Researcher: What surface does this minibinder cover on its target, the dCTP deaminase from Methanomicrobiales?

The target sequence is: MIISSDEIIERVNSGNLTLEPYSEGSQQPASYDLRAGEDYILKKGECTLVHSMEKVGLPADLAATLMCRSSFGRRGVLIGGGYVDPGFRGNLTLCLVNMGPDDVPLTTGERCVQIIMHEVRDGKVLYDGRYQDSEGSVEARN

The starting binder, 63 residues long, is: MKKYKVIVKFEYKNGSADQLAQYLEEEEVGEFEENAKIAFVSWKKHMNKEYTGKLVIKREEIN

Folding the sequences together gives this model.
């Protein structure tokens, strides 16, 4: 079950869910728009590893999926590998793949990728991988 | 002027995929497909090769 804006905000306010820094402008009815942490140029024909401005921390009962905002998708930008495990903490590395005809600029603070929170039934197992508490962009595990 | 729906899939070894569709004029299709091939190579460099599989490109003419 996807959680609503009210529940996202409630969990952020209680410290159960981390989206730091939180932006009201990023809050959508059933998702949150992650912002670029630095300036990037998404070069055509390349996968660019973009770190999120927000530090994300998921409790045991939430997982997340990631989706490019529609304006990027229409320009030929795909997000690869968009799943976040319960217990993950750190800045997210967003793999943005530009297949469009033009380089796409992405400025610090620009909303680029939606994070969608999903309930995990009986969630007790937490993420404990290499990227725990990461800051900045990281390569995929393994 | 012919138009196409072009679907690009980056398939993982477990059978799932990340995908994108574009609606393109005929003259735009070649560049998009070429960029997708180049981008797939770039994507594989950043993703764990154990999980990444293959590139699939399909084009469908729209009348």
């Amino acid at each position: 079950m996807i959680i609503s804006s009210d529940e996202i905000i409630e969990r952020v306010n209680s410290g159960n869910l981390t989206l730091e820094p939180y932006s009201e402008g990023s809050q959508q009815p059933a998702s949150y728009d992650l912002r670029a942490g630095e300036d990037y140029i998404l070069k055509k024909g390349e996968c660019t590893l973009v770190h999120s401005m927000e530090k994300v921390g998921l409790p045991a009962d939430l997982a997340a999926t990631l989706m490019c905002r529609s304006s990027f998708g229409r320009r030929g930008v795909l997000i690869g590998g968009g799943y976040v495990d319960p217990g993950f903490r750190g800045n997210l590395t967003l793999c943005l793949v530009n297949m469009g005809p033009d380089d796409v600029p992405l400025t610090t603070g620009e909303r680029c990728v939606q994070i969608i929170m999903h309930e995990v039934r009986d969630g007790k197992v937490l993420y404990d991988g290499r990227y725990q508490d990461s800051e900045g962009s990281v390569e995929a595990r393994n | 002027m012919k138009k196409y729906k072009v679907i690009v899939k980056f398939e993982y070894k477990n059978g799932s995929a990340d995908q994108l569709a574009q609606y393109l004029e005929e003259e735009e299709v070649g560049e998009f497909e070429e960029n997708a091939k180049i981008a797939f190579v770039s994507w594989k460099k950043h993703m764990n090769k154990e999980y990444t599989g293959k590139l699939v490109i399909k084009r469908e003419e729209i009348n």

Modeller: It covers a patch of strands and loops where the target's hydrophobic L78, V97 and M99 lie among glycines that leave the backbone accessible. Two binder strands reach this patch, while a binder helix runs across target M99, G45, E46 and C47. All structures and binding changes here are computed, reflecting how a model judges each variant's interface rather than any measurement.

Researcher: Taking that binder as the working design, what do K45→H and N48→R do?

Modeller: They make a poorer predicted binder. Helix position 45 has no stable contact either way. In the loop, arginine loses the asparagine's hydrogen bond to target N142, and elsewhere binder D18 stops resting on target G80. Which loss matters is unclear.

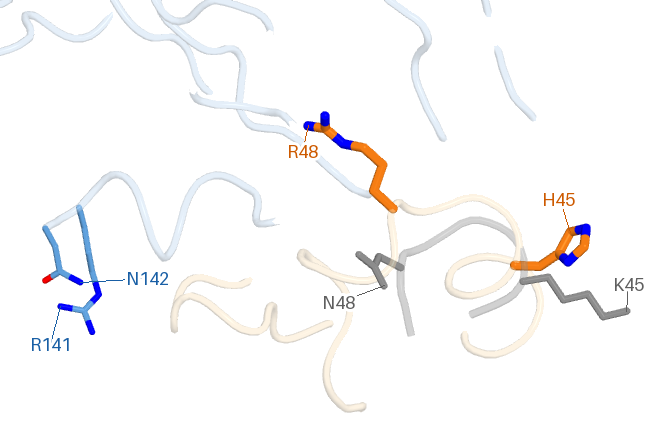
N48→R and K45→H near target R141 and N142, with old side chains gray, new ones orange and target residues blue. Each close-up shows one of several predicted models, with close polar atoms joined by dashes; the text goes by what most predictions agree on, which may be fewer bonds.

Researcher: What about D18→W, E31→W, F32→D and A36→L together?

Modeller: That is a far poorer predicted binder, with no reliable placement on the target. Strand residue D18 normally hydrogen-bonds to the backbone of target G81. On the helix, E31 forms a salt bridge with target K44, while F32 and A36 sit against target M99. Putting a charge beside that methionine may be costly, though any of the four could contribute.

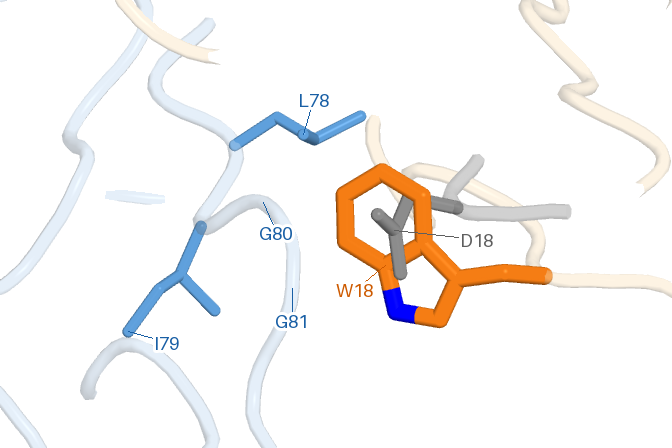
D18→W, overlaid on the earlier pose, beside target L78, I79, G80 and G81.

Researcher: And H46→A with M47→K?

Modeller: Again a much poorer predicted binder, whose position is uncertain. H46, at the end of the binder helix, covers target C47 and L49, whereas loop residue M47 only grazes target A140. Alanine plausibly leaves the ring's space empty, but the lysine may also matter.

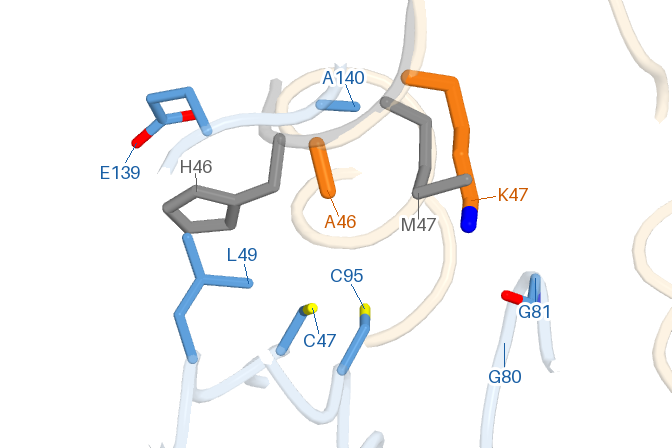
H46→A and M47→K, overlaid on the earlier pose, with target C47, L49 and A140.

Researcher: How does the step with Q19→A and M47→L fare?

Modeller: It gives a poorer predicted binder. Strand position 19 brushes target L78 with either side chain, and leucine loses the faint touch on target A140. Binder W43 gains packing on target C47, G80 and C95, but binder Y12 loses its hydrogen bond to the target G81 backbone, which may outweigh that gain.

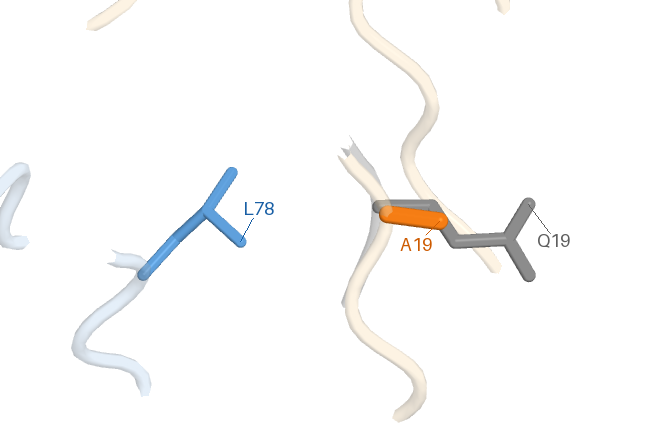
Q19→A beside target L78.

Researcher: What happens with E31→W and S42→M?

Modeller: The variant is a far poorer predicted binder and cannot be placed with confidence. Tryptophan cannot reproduce the salt bridge to target K44. Helix residue S42 lies against target E46 and hydrogen-bonds to the backbone of target C47, so the longer methionine, lacking a hydroxyl, may fit badly.

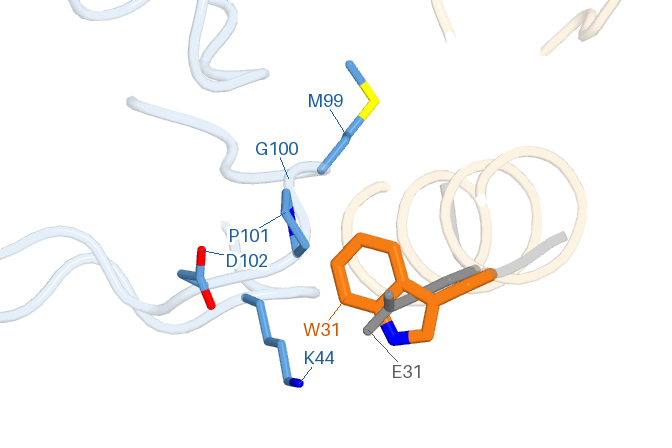
E31→W, overlaid on the earlier pose, near target K44, M99 and P101.

Researcher: Take F10→M, L20→F, Q22→I and K45→G.

Modeller: A much poorer predicted binder results, with no dependable arrangement. Three strand contacts change at once: F10 on target V97 and M99; L20 on target G73, G76, L78 and M99; and Q22, hydrogen-bonded to the target G73 backbone. The new strand residues are all hydrophobic, which suggests that greasiness cannot substitute for shape. Glycine could also destabilize the helix.

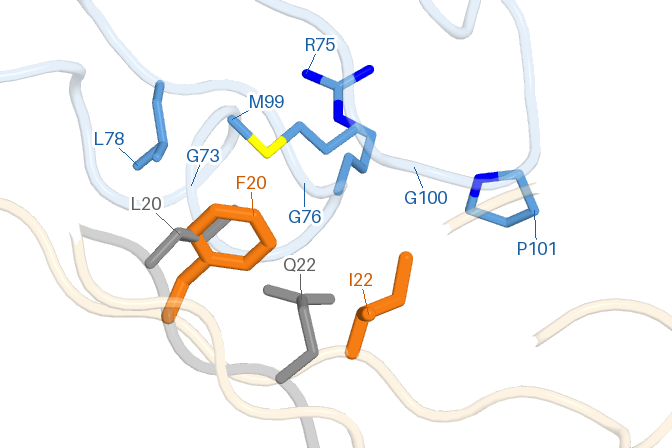
L20→F and Q22→I with target G73, G76, L78 and M99.

Researcher: What of Y12→E, A36→Y, S42→Y and E50→T?

Modeller: This too is a far poorer predicted binder, without a clear pose. The tyrosine that bonds to target G81 is gone, and large rings replace small helix residues facing target M99, E46 and C47, so crowding is plausible. Binder E50, in a loop, has no regular contact to lose.

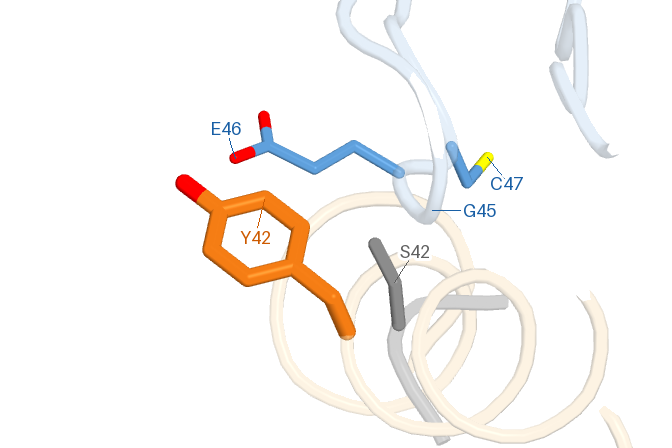
S42→Y, overlaid on the earlier pose, beside target G45, E46 and C47.

Researcher: And Q22→M with K58→E?

Modeller: That is a better predicted binder, and it becomes the working design. Position 22 trades its hydrogen bond to target G73 for packing against target R74 and G76. A flexible, nonpolar methionine may settle well along that edge of the patch. Strand position 58 has no steady contact before or after, although its charge reversal could contribute.

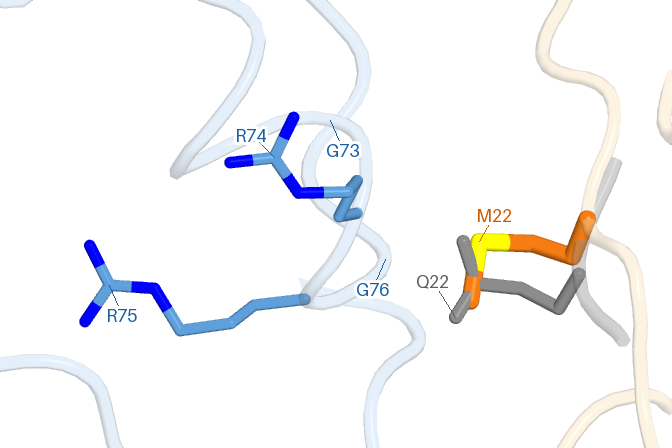
Q22→M beside target G73, R74, R75 and G76.

Researcher: From there, what do F10→V and E31→D do?

Modeller: They produce a far poorer predicted binder with no trustworthy placement. Both keep their general chemistry but shorten the side chain. F10 now spans target L78, V97 and M99, and E31 reaches target K44 and P101, so lost reach is a reasonable guess.

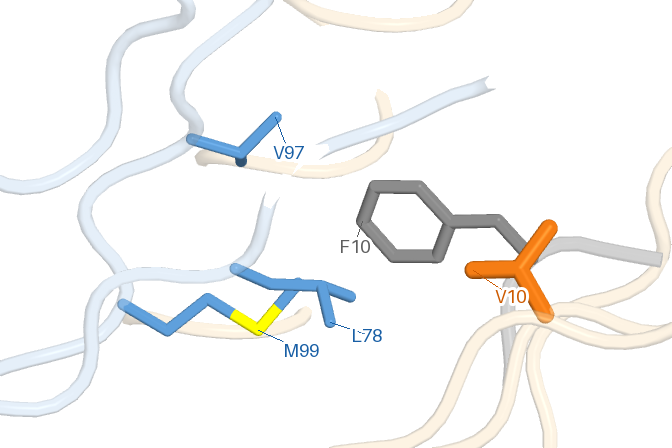
F10→V facing target L78, V97 and M99.

Researcher: How about M47→D and Y51→F?

Modeller: The pair makes a much poorer predicted binder. Neither loop position holds a lasting contact in either form. Binder F10 comes off target M99, while binder W43 gains target C47 and G80. These shifts do not readily explain so large a drop.

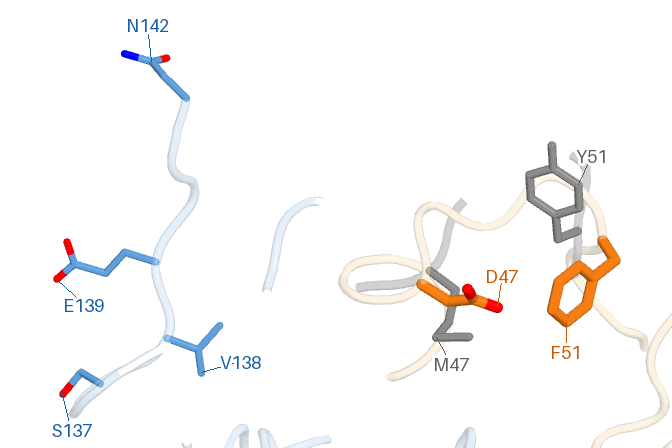
Y51→F and M47→D with target S137, V138, E139 and N142.

Researcher: What follows from D18→L and I38→A?

Modeller: A far poorer predicted binder. Helix position 38 still meets target G45. Leucine keeps the contact with target G80 but loses target L78 and the hydrogen bond to target G81, and binder Y12 loses its bond there too. That exposed backbone seems to need polar partners, and a leucine side chain cannot be one.

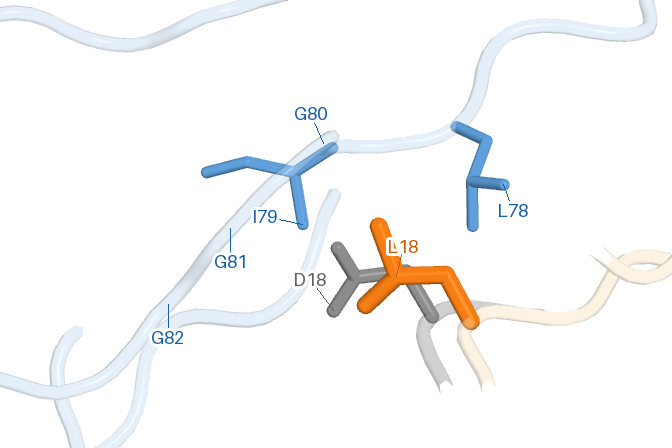
D18→L beside target L78, G80 and G81.

Researcher: And L20→F with H46→V?

Modeller: This is also a much poorer predicted binder. Phenylalanine retains target G76, L78 and M99 but loses target G73, and valine still touches target C47 and L49. With so little change in contacts, the cause is unclear.

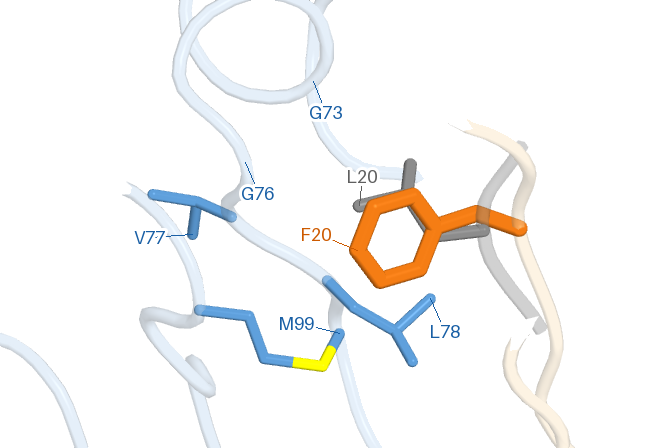
L20→F among target G73, G76, L78 and M99.

Researcher: Consider F32→M, A36→V, S42→M and N48→Y.

Modeller: Together they give a far poorer predicted binder, and its pose is unresolved. Two helix residues against target M99 change shape, and the serine's hydroxyl beside target C47 disappears. Either could disturb how the helix sits. Binder N48 only skims target S137 beforehand.

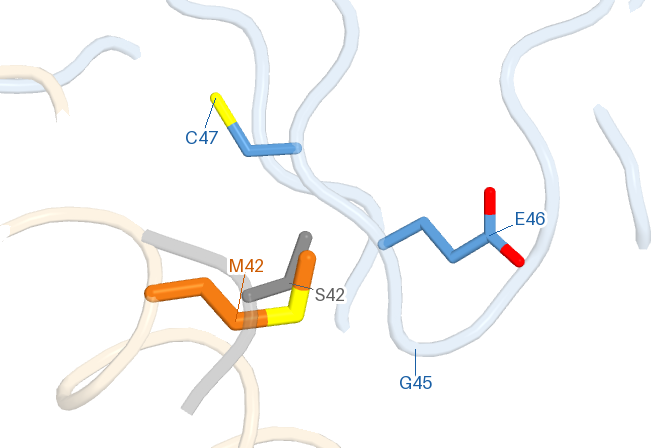
S42→M next to target G45, E46 and C47.

Researcher: What about Q19→Y, E31→Q, F32→W and M47→Y?

Modeller: That variant is a much poorer predicted binder, again without reliable placement. Glutamine removes the charge paired with target K44, and tryptophan enlarges the ring against target M99. Those are plausible causes, but binder positions 19 and 47 cannot be excluded, despite having little or no contact beforehand.

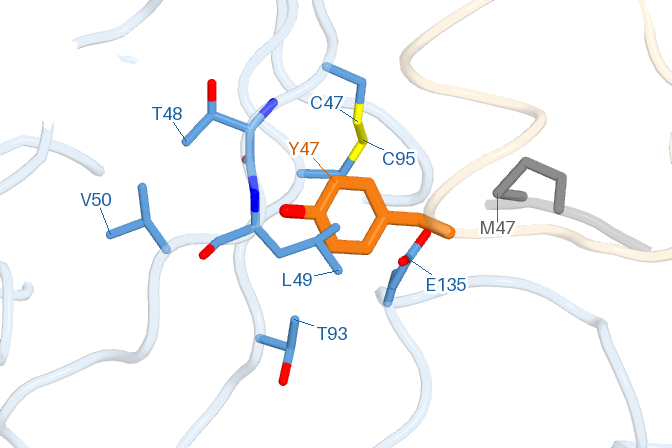
M47→Y, overlaid on the earlier pose, near target C47, L49, T93 and C95.

Researcher: How do L20→F, M22→R, N48→L and Y51→T turn out?

Modeller: They make a far poorer predicted binder. Phenylalanine meets the same target residues as leucine, and neither new loop residue engages the target steadily. Arginine only brushes target R74, G76 and their surroundings, where methionine packs. Repulsion from target R74 and R75 may play a part.

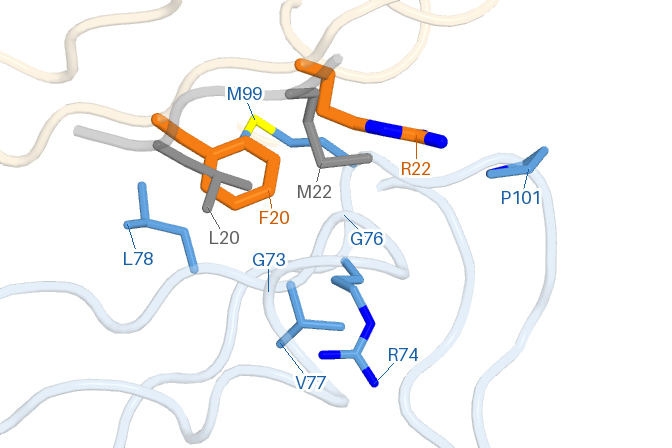
L20→F and M22→R with target R74, G76, L78 and M99.

Researcher: And K37→R with W43→F?

Modeller: The result is a better predicted binder, so both helix replacements join the working design. Position 37 has no stable contact either way. Where tryptophan rests only on target V97, phenylalanine also reaches target C47 and G80. The smaller ring may fit more comfortably. Still, tryptophan gains those contacts in some poorer variants, so they are not the whole explanation.

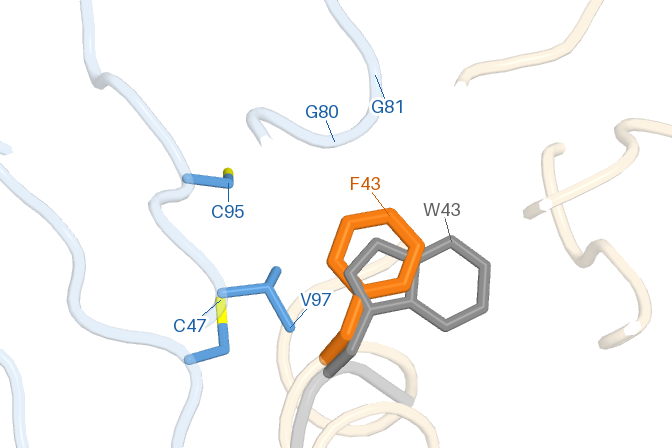
W43→F among target C47, G80, C95 and V97.

Researcher: What do A21→V, E27→D, I38→K and N48→D do?

Modeller: They yield a better predicted binder, and all four are carried forward. Strand position 21 and helix position 27 make no steady contact, lysine keeps isoleucine's packing on target G45, and aspartate gives up faint touches on the target's C-terminal tail. Binder N35 now meets target G45, while binder A39 gains a backbone-to-backbone hydrogen bond with that glycine and packs against target E46. The helix may be better seated, though no single replacement can take the credit.

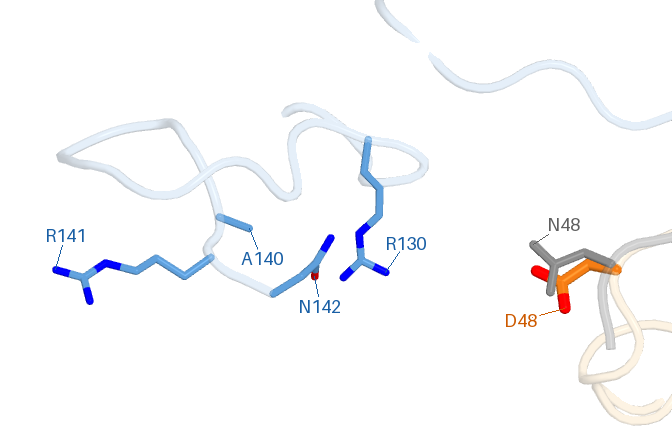
N48→D with target R130, A140, R141 and N142.

Researcher: What about K38→E and S42→N?

Modeller: That step gives a much poorer predicted binder. Asparagine preserves the serine's contacts, including the hydrogen bond, but glutamate hardly reaches target G45, and binder N35 loses it. A negative charge near target E46, or extra bulk at binder position 42, might ease the helix away.

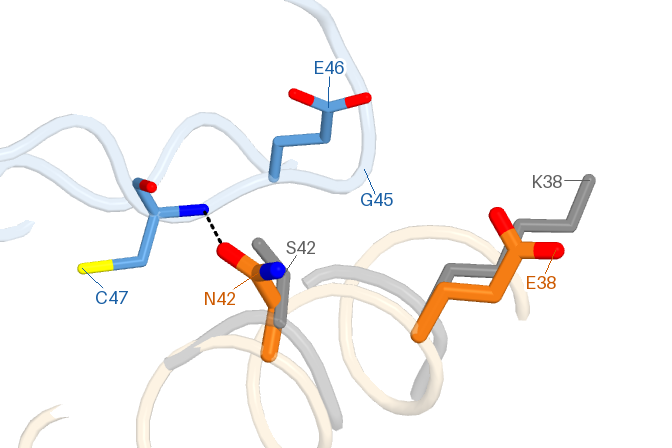
S42→N and K38→E beside target G45, E46 and C47.

Researcher: And L20→F paired with S42→N?

Modeller: It is a far poorer predicted binder. Both positions keep their contacts, and only binder D18's packing on target L78 is lost. That explains little, though both larger side chains may strain a close fit.

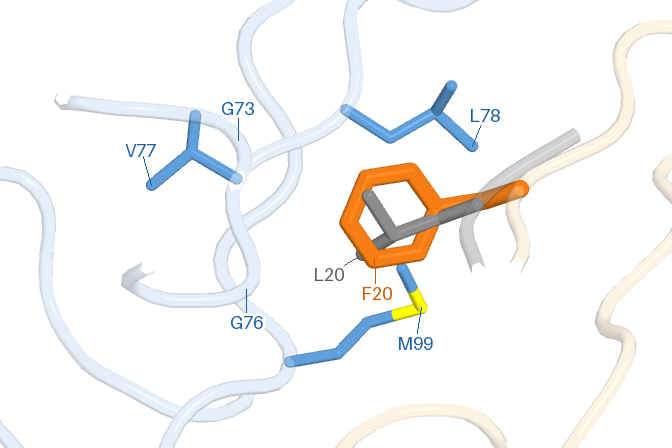
L20→F against target G73, G76, L78 and M99.

Researcher: Which design is best overall?

Modeller: The one carrying A21→V, Q22→M, E27→D, K37→R, I38→K, W43→F, N48→D and K58→E. It is a far better predicted binder than the start, with a confidently modelled interface.

Its sequence is: MKKYKVIVKFEYKNGSADQLVMYLEEDEVGEFEENARKAFVSFKKHMDKEYTGKLVIEREEIN

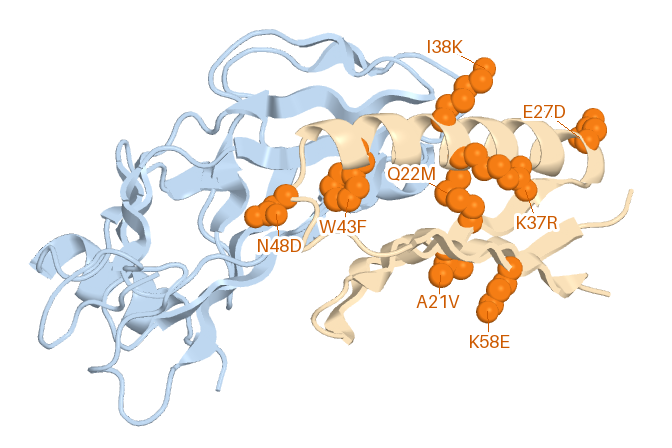
The whole final complex, with the target pale blue, the binder pale orange and side chains that differ from the start as orange spheres.

Researcher: So what does this target want from a binder?

Modeller: The predictions favor a closely fitted hydrophobic center. Binder V8, L20, F32 and A36 surround target M99, and binder F10 covers target L78 and V97. They also favor phenylalanine at binder position 43, over target C47, G80, C95 and V97, and methionine at binder position 22, against target R74 and G76, although each arrives with a companion replacement.

Around that center, they favor hydrogen bonds to the target's backbone: binder Y12 and D18 to target G81, binder N35 to target G100, binder S42 to target C47, and the backbone of binder A39 to target G45. Along the helix, binder E31 rests on target P101, binder K38 on target G45, and binder H46 on target C47 and L49.

Because replacements always come in groups, the warnings are inferences. The most consistent are against phenylalanine at binder position 20 and larger residues in place of S42, which appear only in far poorer predicted binders. Every variant altering binder F10, E31, F32, H46 or M47 also fares worse, even though M47 scarcely meets the target. The predictions further discourage a hydrophobic residue at binder position 18, arginine at 22 and glutamate at 38, favoring polar partners for exposed backbone and no like charges side by side.